# A nanobody against the helical face of a Bacteroidota lipoprotein

Target lipoprotein: MKRILLIFAVSCLFFSCNANVKNEESNNIAQNDNIVDTRVEKLKQSFEQNDYVTFFKLFPDTYDEFIDFYGFDDDTGKRPLYDFYETHINYFFKYEEKVNSEIFAVKVYEIAKRGVWDADGIGLFQSNLSELIISKPNIFLEILTKKPDKEATSFWHFVFNGSGKYDLQNKEKFEKIYNSINSLDKKQGRLLKDEFEIMYK

Starting nanobody: QVQLVESGGGLVQPGGSLRLSCAASGSDFFILIIGWYRQAPGEQRESVASMILAVLLKYADSVKGRFTISRDNAKNTVALQMNSLKPEDTAVYYCHAYVIRGPTFEHYWGQGTQVTVSS

Here is the predicted structure of the unmutated complex.
């Protein structure tokens, strides 16, 4: 769907939008799916072989890639690694120090900064991210303090984004993260608090 | 193997500017960190500027506001724009990369390029 829209925009530039153009668009979509399937298979193999280095390299770099690997699409159903999200996400976070925690935080930030709540895999990712922020706030502050306020707010939005219903678990998560972050950087403390209050008040 | 090639060093007067470039090439590598170190005679190498996953930029305090690290997308090329150069910036500047290669993390260094800031 997203891939088709990009291809169709390019196709509209040429007068001869005929079978050749449709074949090119179809081939491009098929080629992109083959590239994703190859990366997905190598990622799955790296997990099975306990090869964290290869797993980290091949793990999604963006929210859109994460959803393409582990998500559920209303039109086409489960993405290729949907059934593996629990083991893969826990594995990804369990060995974060092996790649260096600061490098790991950058990769996670790139996924989170454009992310929104979804059930299952995204929820598990948010939970693991929250625990890492609480335990190692400085590796995230190194990133956040160098970003525009709007982008940092988008990251905090993802951290706290959920079903939209305030509950005790969300309040306890907020308080732990706020206490950890605000003691080190008051601006980020303000940004995350403001975003949490917008979402749950 | 990974190969790093620096260019752009030279002699410049105080207050001047230079632009260093580093091109990374080779097979089967993935860059985690790429950036610049420098070493003056008799001193240890020190980090000058680095880029983590093409996202996070870090600078030594002594160069903040004067130096800018940047990446040429898709070419594994990094540049260091050095403005307002001072005599204390005189050093050999090395490109450095920290990479995934196969199942391991590896460090690679360029041959270095001399930067001399003198009247």
């Amino acid at each position: 769907m997203k891939r088709i829209l990009l291809i169709f925009a390019v196709s509209c530039l040429f007068f001869s939008c005929n079978a050749n153009v449709k074949n090119e668009e179809s081939n491009n979509i098929a080629q992109n799916d083959n590239i994703v399937d190859t990366r997905v298979e190598k990622l799955k193999q790296s997990f099975e072989q306990n090869d964290y280095v290869t797993f980290f390299k091949l793990f999604p770099d963006t929210y859109d890639e994460f959803i393409d690997f582990y998500g559920f699409d209303d039109d086409t159903g489960k993405r290729p690694l949907y059934d593996f999200y629990e083991t893969h996400i826990n594995y990804f976070f369990k060995y974060e120090e092996k790649v260096n925690s600061e490098i790991f935080a950058v990769k996670v930030y790139e996924i989170a900064k454009r992310g929104v709540w979804d059930a299952d895999g995204i929820g598990l990712f948010q939970s693991n991210l929250s625990e890492l922020i609480i335990s190692k706030p400085n590796i995230f502050l190194e990133i956040l303090t160098k970003k525009p306020d709007k982008e940092a707010t988008s990251f905090w939005h993802f951290v706290f984004n959920g079903s939209g219903k305030y509950d005790l678990q969300n309040k306890e998560k907020f308080e732990k993260i706020y206490n950890s972050i605000n003691s080190l950087d008051k601006k980020q403390g303000r940004l995350l608090k403001d975003e949490f209050e917008i979402m749950y008040k | 193997q990974v190969q790093l090639v620096e260019s752009g060093g030279g002699l410049v007067q105080p207050g001047g500017s230079l632009r260093l470039s580093c091109a990374a090439s080779g097979s089967d590598f993935f860059i985690l960190i790429i950036g610049w170190y420098r070493q003056a005679p008799g001193e240890q190498r020190e980090s000058v500027a680095s880029m983590i996953l093409a996202v996070l930029l870090k600078y030594a305090d002594s160069v903040k506001g004067r130096f800018t690290i940047s990446r040429d997308n898709a070419k594994n090329t990094v540049a260091l724009q050095m403005n307002s150069l001072k005599p204390e910036d005189t050093a050999v500047y090395y490109c450095h990369a920290y990479v995934i290669r196969g199942p391991t993390f590896e460090h690679y260094w360029g041959q270095g390029t001399q930067v001399t800031v003198s009247s």

The site was largely helical, with target V53, I103 and V106 lying among charged residues such as target D51, K57 and E102. Residues are numbered sequentially along each chain, without antibody numbering, and belong to the nanobody unless marked as the target's. All structures and binding outcomes were computed, and none was measured. Each design was built on the best one so far, the baseline, and compared with it.

## The CDR2 and CDR3 contacts

The first design was I52N+G102Y+T104I. I52 lay against target E102, I103 and V106, while G102 and T104 grazed target V53. The combination was predicted to be highly unfavorable for binding. No reliable pose emerged, perhaps because a polar amide suited the nonpolar patch poorly.

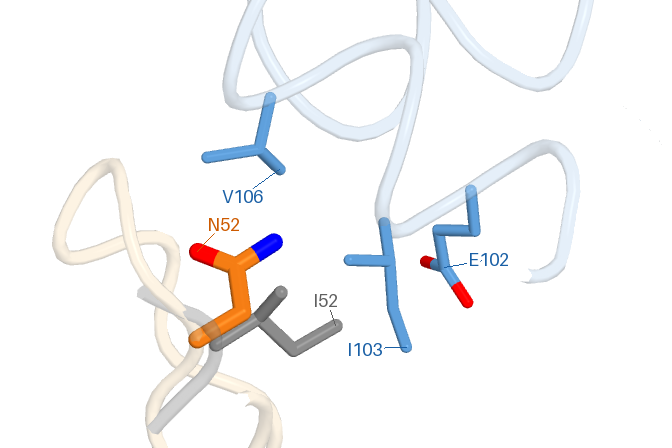
I52N overlaid on the baseline pose near target E102, I103 and V106, with the old side chain gray, the new one orange and the target blue. Only one of the repeated predictions is pictured each time, with dashes for its possible hydrogen bonds; the text follows the consensus of the predictions, so the two can differ.

In V55Y+P103D+F105E, V55 had touched target V106 and E110, P103 had brushed target D51 and V53, and F105 had covered target V53, K98 and V99. Predicted binding was severely impaired. The complex was uncertain, but the new acids may have been unwelcome near target D51 and V53.

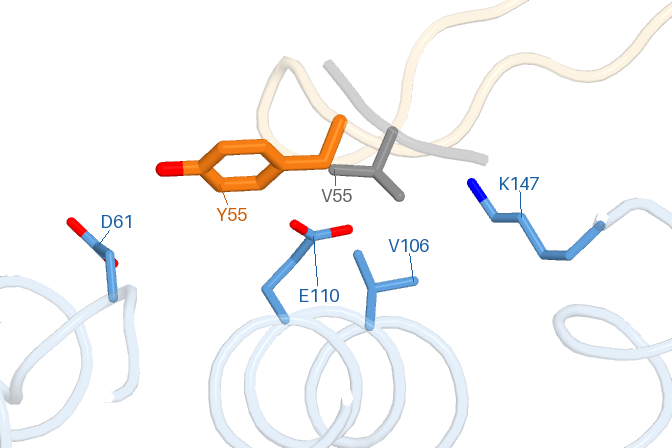
V55Y with target V106 and E110.

F30D+P103S changed the same proline and a CDR1 ring that rested on target K57. With both in place, the modelled target was engaged about as well as by the baseline, which was kept. D30 formed a salt bridge with target K57, and S103 a hydrogen bond with target D51. Such exposed bonds may only have repaid the cost of displacing water.

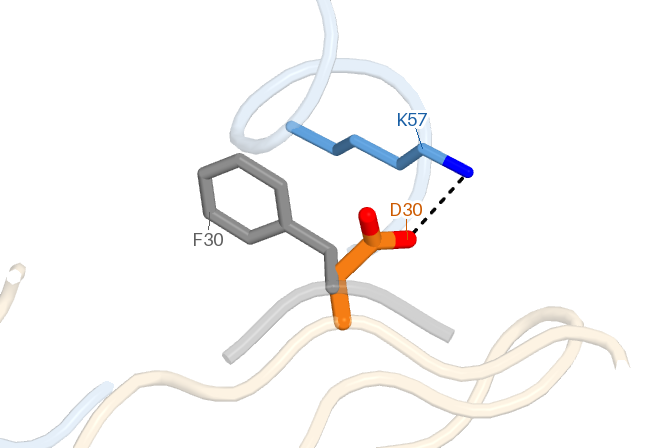
F30D with target K57.

L53Y+K58E+P103V replaced the proline, a leucine lying across target I103, V106 and K107, and a lysine salt-bridged to target E102. The variant appeared a far weaker binder in the model. Its placement was unresolved, though the charge reversal plausibly turned attraction into repulsion.

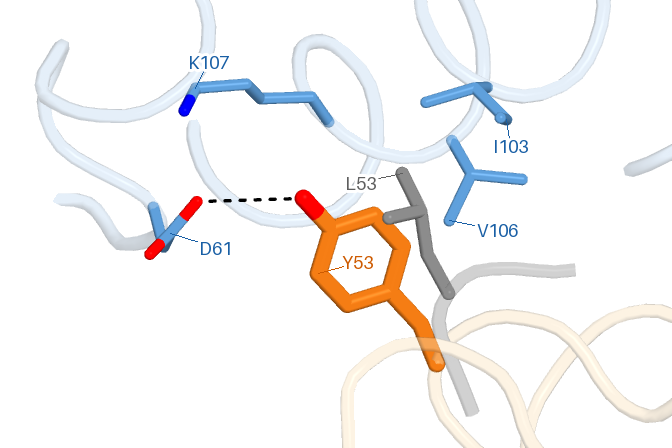
L53Y with target I103, V106 and K107.

I52A+K58P+T104N altered the isoleucine on target I103 and V106, the lysine at target E102, and the threonine skirting target V53. Modelling suggested that it greatly loosened binding. No dependable complex formed. Alanine would fill less space, while proline would remove the charge and constrain the backbone.

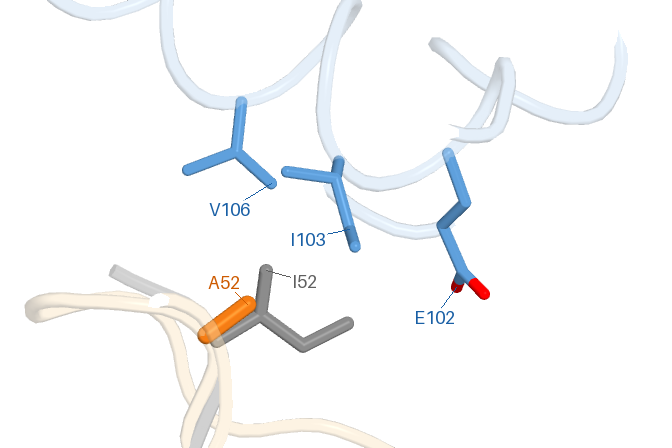
I52A overlaid on the baseline pose near target E102, I103 and V106.

L56H+F105H put histidines where L56 had met target E102, V106 and I143, and F105 target V53, K98 and V99. The pair was predicted to be strongly unfavorable. H56 lost target E102, and H105 kept target V53 and hydrogen-bonded to the backbone of target K98. L53 gained a contact, but V55 and I100 each lost one, suggesting that the polar rings unsettled the packing.

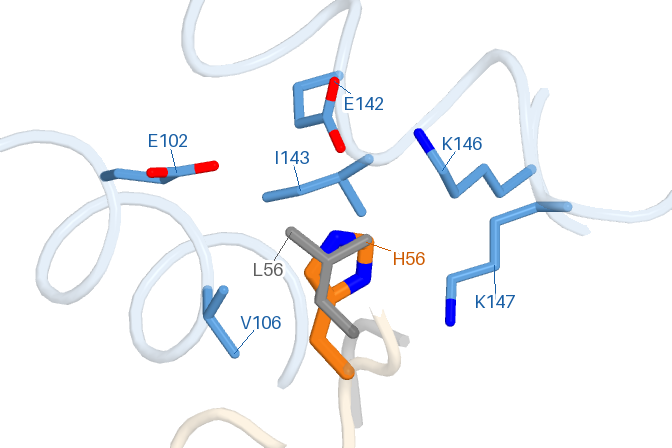
L56H with target E102, V106 and I143.

A54G+P103S changed an alanine with no steady target contact and the proline at the edge of target D51 and V53. Predicted binding was improved, and this became the baseline. S103 hydrogen-bonded to target D51 and T54, while G54 made no lasting contact. The hydroxyl probably suited this polar rim, but P103S had brought no gain alongside F30D, so glycine's flexibility may also have mattered.

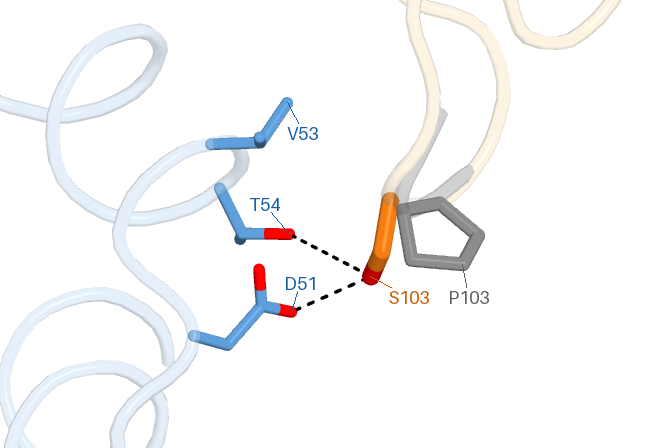
P103S near target D51, V53 and T54, with the earlier nanobody overlaid on the new pose.

## The central helix and the rim around target V53

L56V+K58Q+Y98M altered the salt-bridging lysine, a tyrosine on target I103, and a leucine now touching target E102, V106, E142, I143 and K146. The target was predicted to be engaged far worse than by the baseline. No trustworthy pose resulted. Valine's shorter reach and glutamine's lack of charge were plausible causes.

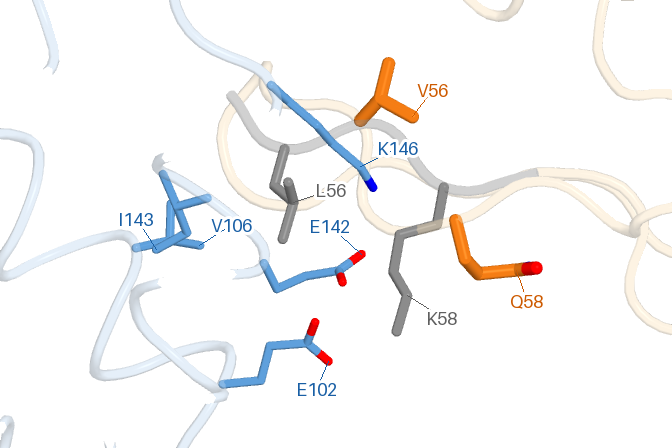
L56V and K58Q overlaid on the baseline pose near target E102, V106 and I143.

In G26F+L53W+I100E, G26 had made no steady contact, L53 had covered target I103, V106 and K107, and I100 had met target V53 and K57. The modelled variant seemed a much weaker binder. It could not be placed reliably. Tryptophan may have crowded the helix, or glutamate may have been costly against target V53.

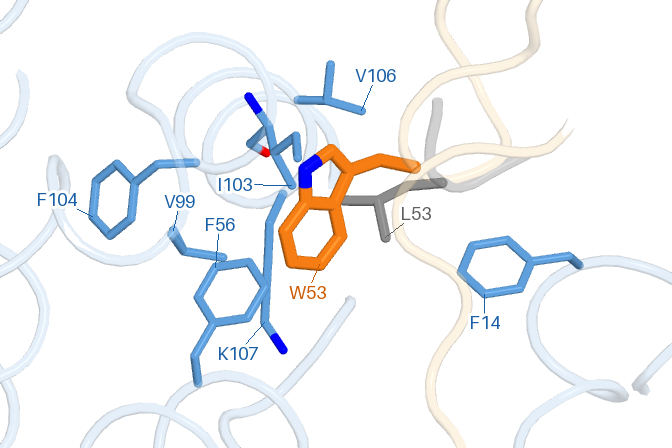
L53W overlaid on the baseline pose near target F56, I103, V106 and K107.

L32I+S103T changed a leucine on target I103 and the serine bonded to target D51 and T54. The modelled complex suggested looser binding. I32 kept its contact, but T103 touched target D51 without either hydrogen bond. I52 also lost target E102, and the L57 backbone its hydrogen bond to target K146. Threonine's extra methyl may have misaligned the hydroxyl.

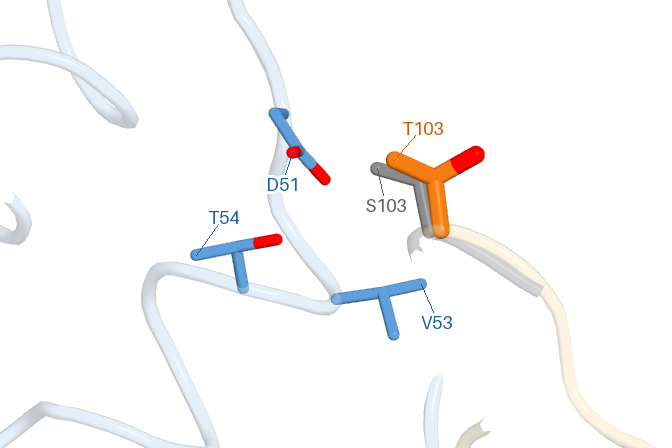
S103T with target D51, V53 and T54.

G102Q+T104S+F105L replaced two residues that grazed target V53 and the ring spanning target V53, K98 and V99. The set was predicted to be favorable and was carried forward. Q102 had no steady contact, S104 still grazed target V53, and L105 retained only that valine. These sparser contacts did not explain the gain, and no single mutation could be credited.

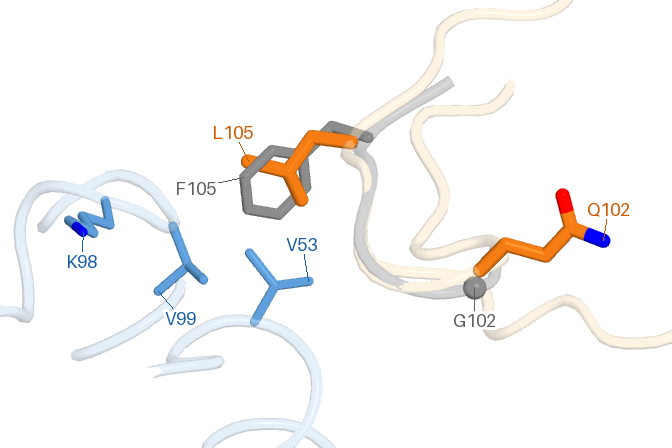
F105L and G102Q with target V53, K98 and V99.

## Positions 53, 56 and 58 and their CDR3 companions

L53A+S103R changed the leucine over target I103, V106 and K107 and the serine at target D51 and T54. Computed binding was greatly impaired. The pose shifted, leaving A53 against target F15 and V106. R103 formed a salt bridge with target D51, as did K58 with target E142, but L32, I52 and V55 each lost a contact. The new charge pairs apparently could not replace the lost packing.

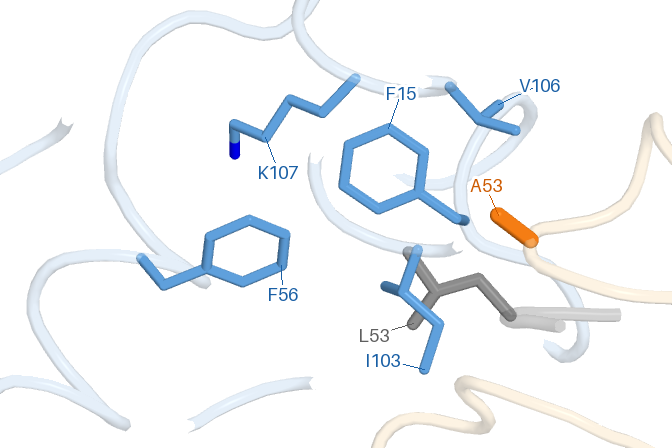
L53A with target F15, I103, V106 and K107.

In F30L+L56Y+S103F, F30 had touched target K57, L56 target E102, V106, E142 and I143, and S103 target D51 and T54. The modelled target was engaged far worse than by the baseline. L30 kept its contact, and Y56 hydrogen-bonded to target K146 and the backbone of target E142. However, the pose moved, V55 left target V106, and the hydrogen bonds of L57 and position 103 disappeared. The rings may have been too bulky.

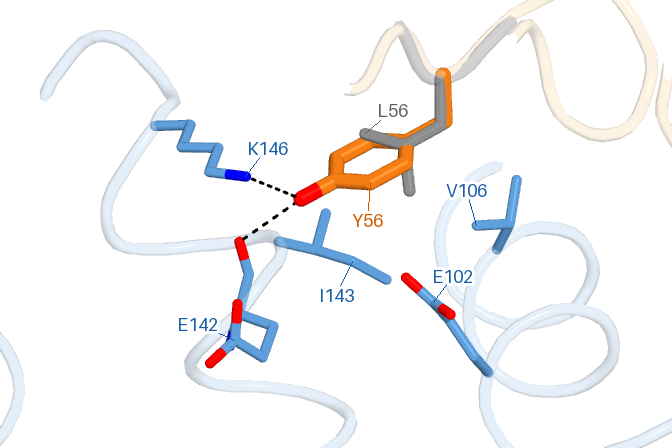
L56Y near target V106, E142, I143 and K146, with the earlier nanobody overlaid on the new pose.

L56V+Y98N+S103N revisited that leucine and serine, along with the tyrosine on target I103. The variant was predicted to be a far weaker binder. No credible pose was found, although shortening positions 56 and 98 could have left nonpolar target surface poorly covered.

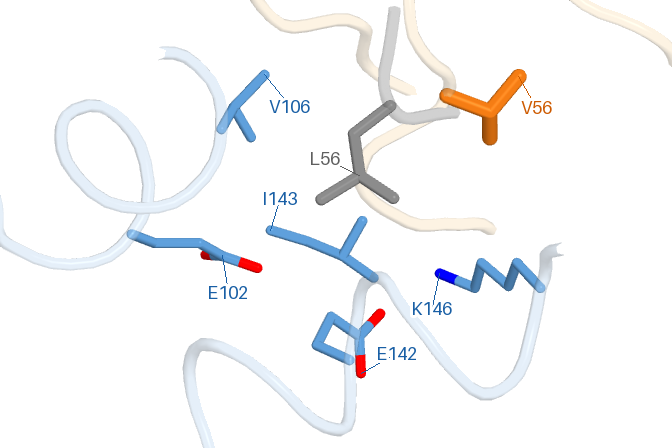
L56V overlaid on the baseline pose near target E102, V106 and I143.

Y98F+R101V+Q102G changed the same tyrosine and two residues without steady contacts. Modelling suggested essentially unchanged binding, and the baseline stayed. F98 still met target I103, V101 remained free and G102 grazed target T54, though L57 lost its backbone hydrogen bond. The tyrosine hydroxyl therefore seemed dispensable.

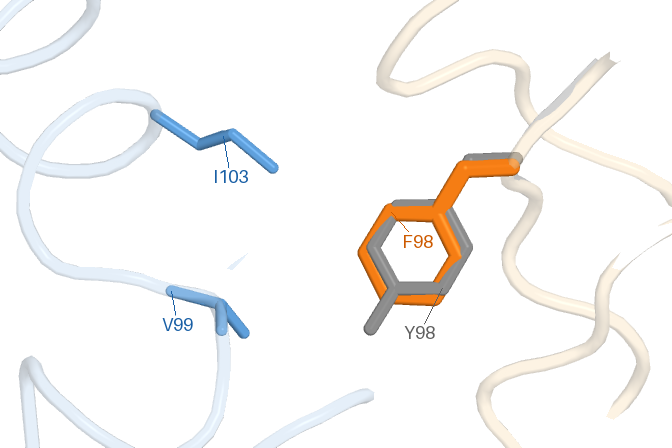
Y98F with target V99 and I103.

L53A+K58F replaced the leucine over target I103, V106 and K107 and the lysine paired with target E102. It was predicted to be highly unfavorable. The complex was left undefined, plausibly because nonpolar coverage and a salt bridge were removed together.

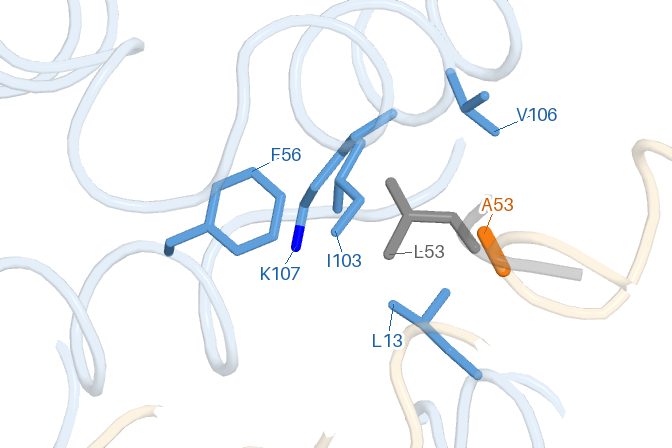
L53A with target I103, V106 and K107.

## The whole interface

The best design carried A54G+G102Q+P103S+T104S+F105L. It had a confidently modelled interface and was predicted to bind far better than the starting nanobody.

Final nanobody: QVQLVESGGGLVQPGGSLRLSCAASGSDFFILIIGWYRQAPGEQRESVASMILGVLLKYADSVKGRFTISRDNAKNTVALQMNSLKPEDTAVYYCHAYVIRQSSLEHYWGQGTQVTVSS

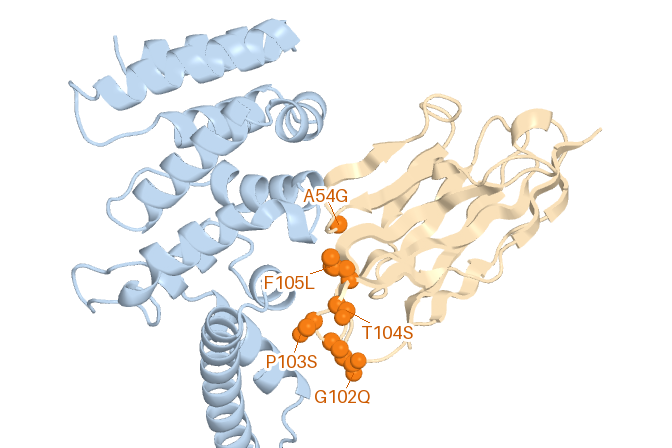
The final complex, with the target pale blue, the nanobody pale orange and the mutated side chains as orange spheres.

The predictions favored an aliphatic CDR2 core of I52, L53, V55 and L56 around target V106, with K58 supplying a positive charge to target E102. Every design that altered one of these fared far worse, although each carried other mutations too. L32, I33 and an aromatic ring at 98 helped cover target I103, and nonpolar I100 and L105 met target V53.

At the rim, the models favored a small serine at 103 to bond with target D51 and T54, and seemed more tolerant at 30, 101 and 102. They argued against shrinking, enlarging or adding polarity to the core, removing the charge at 58, or trading close packing for new salt bridges and hydrogen bonds.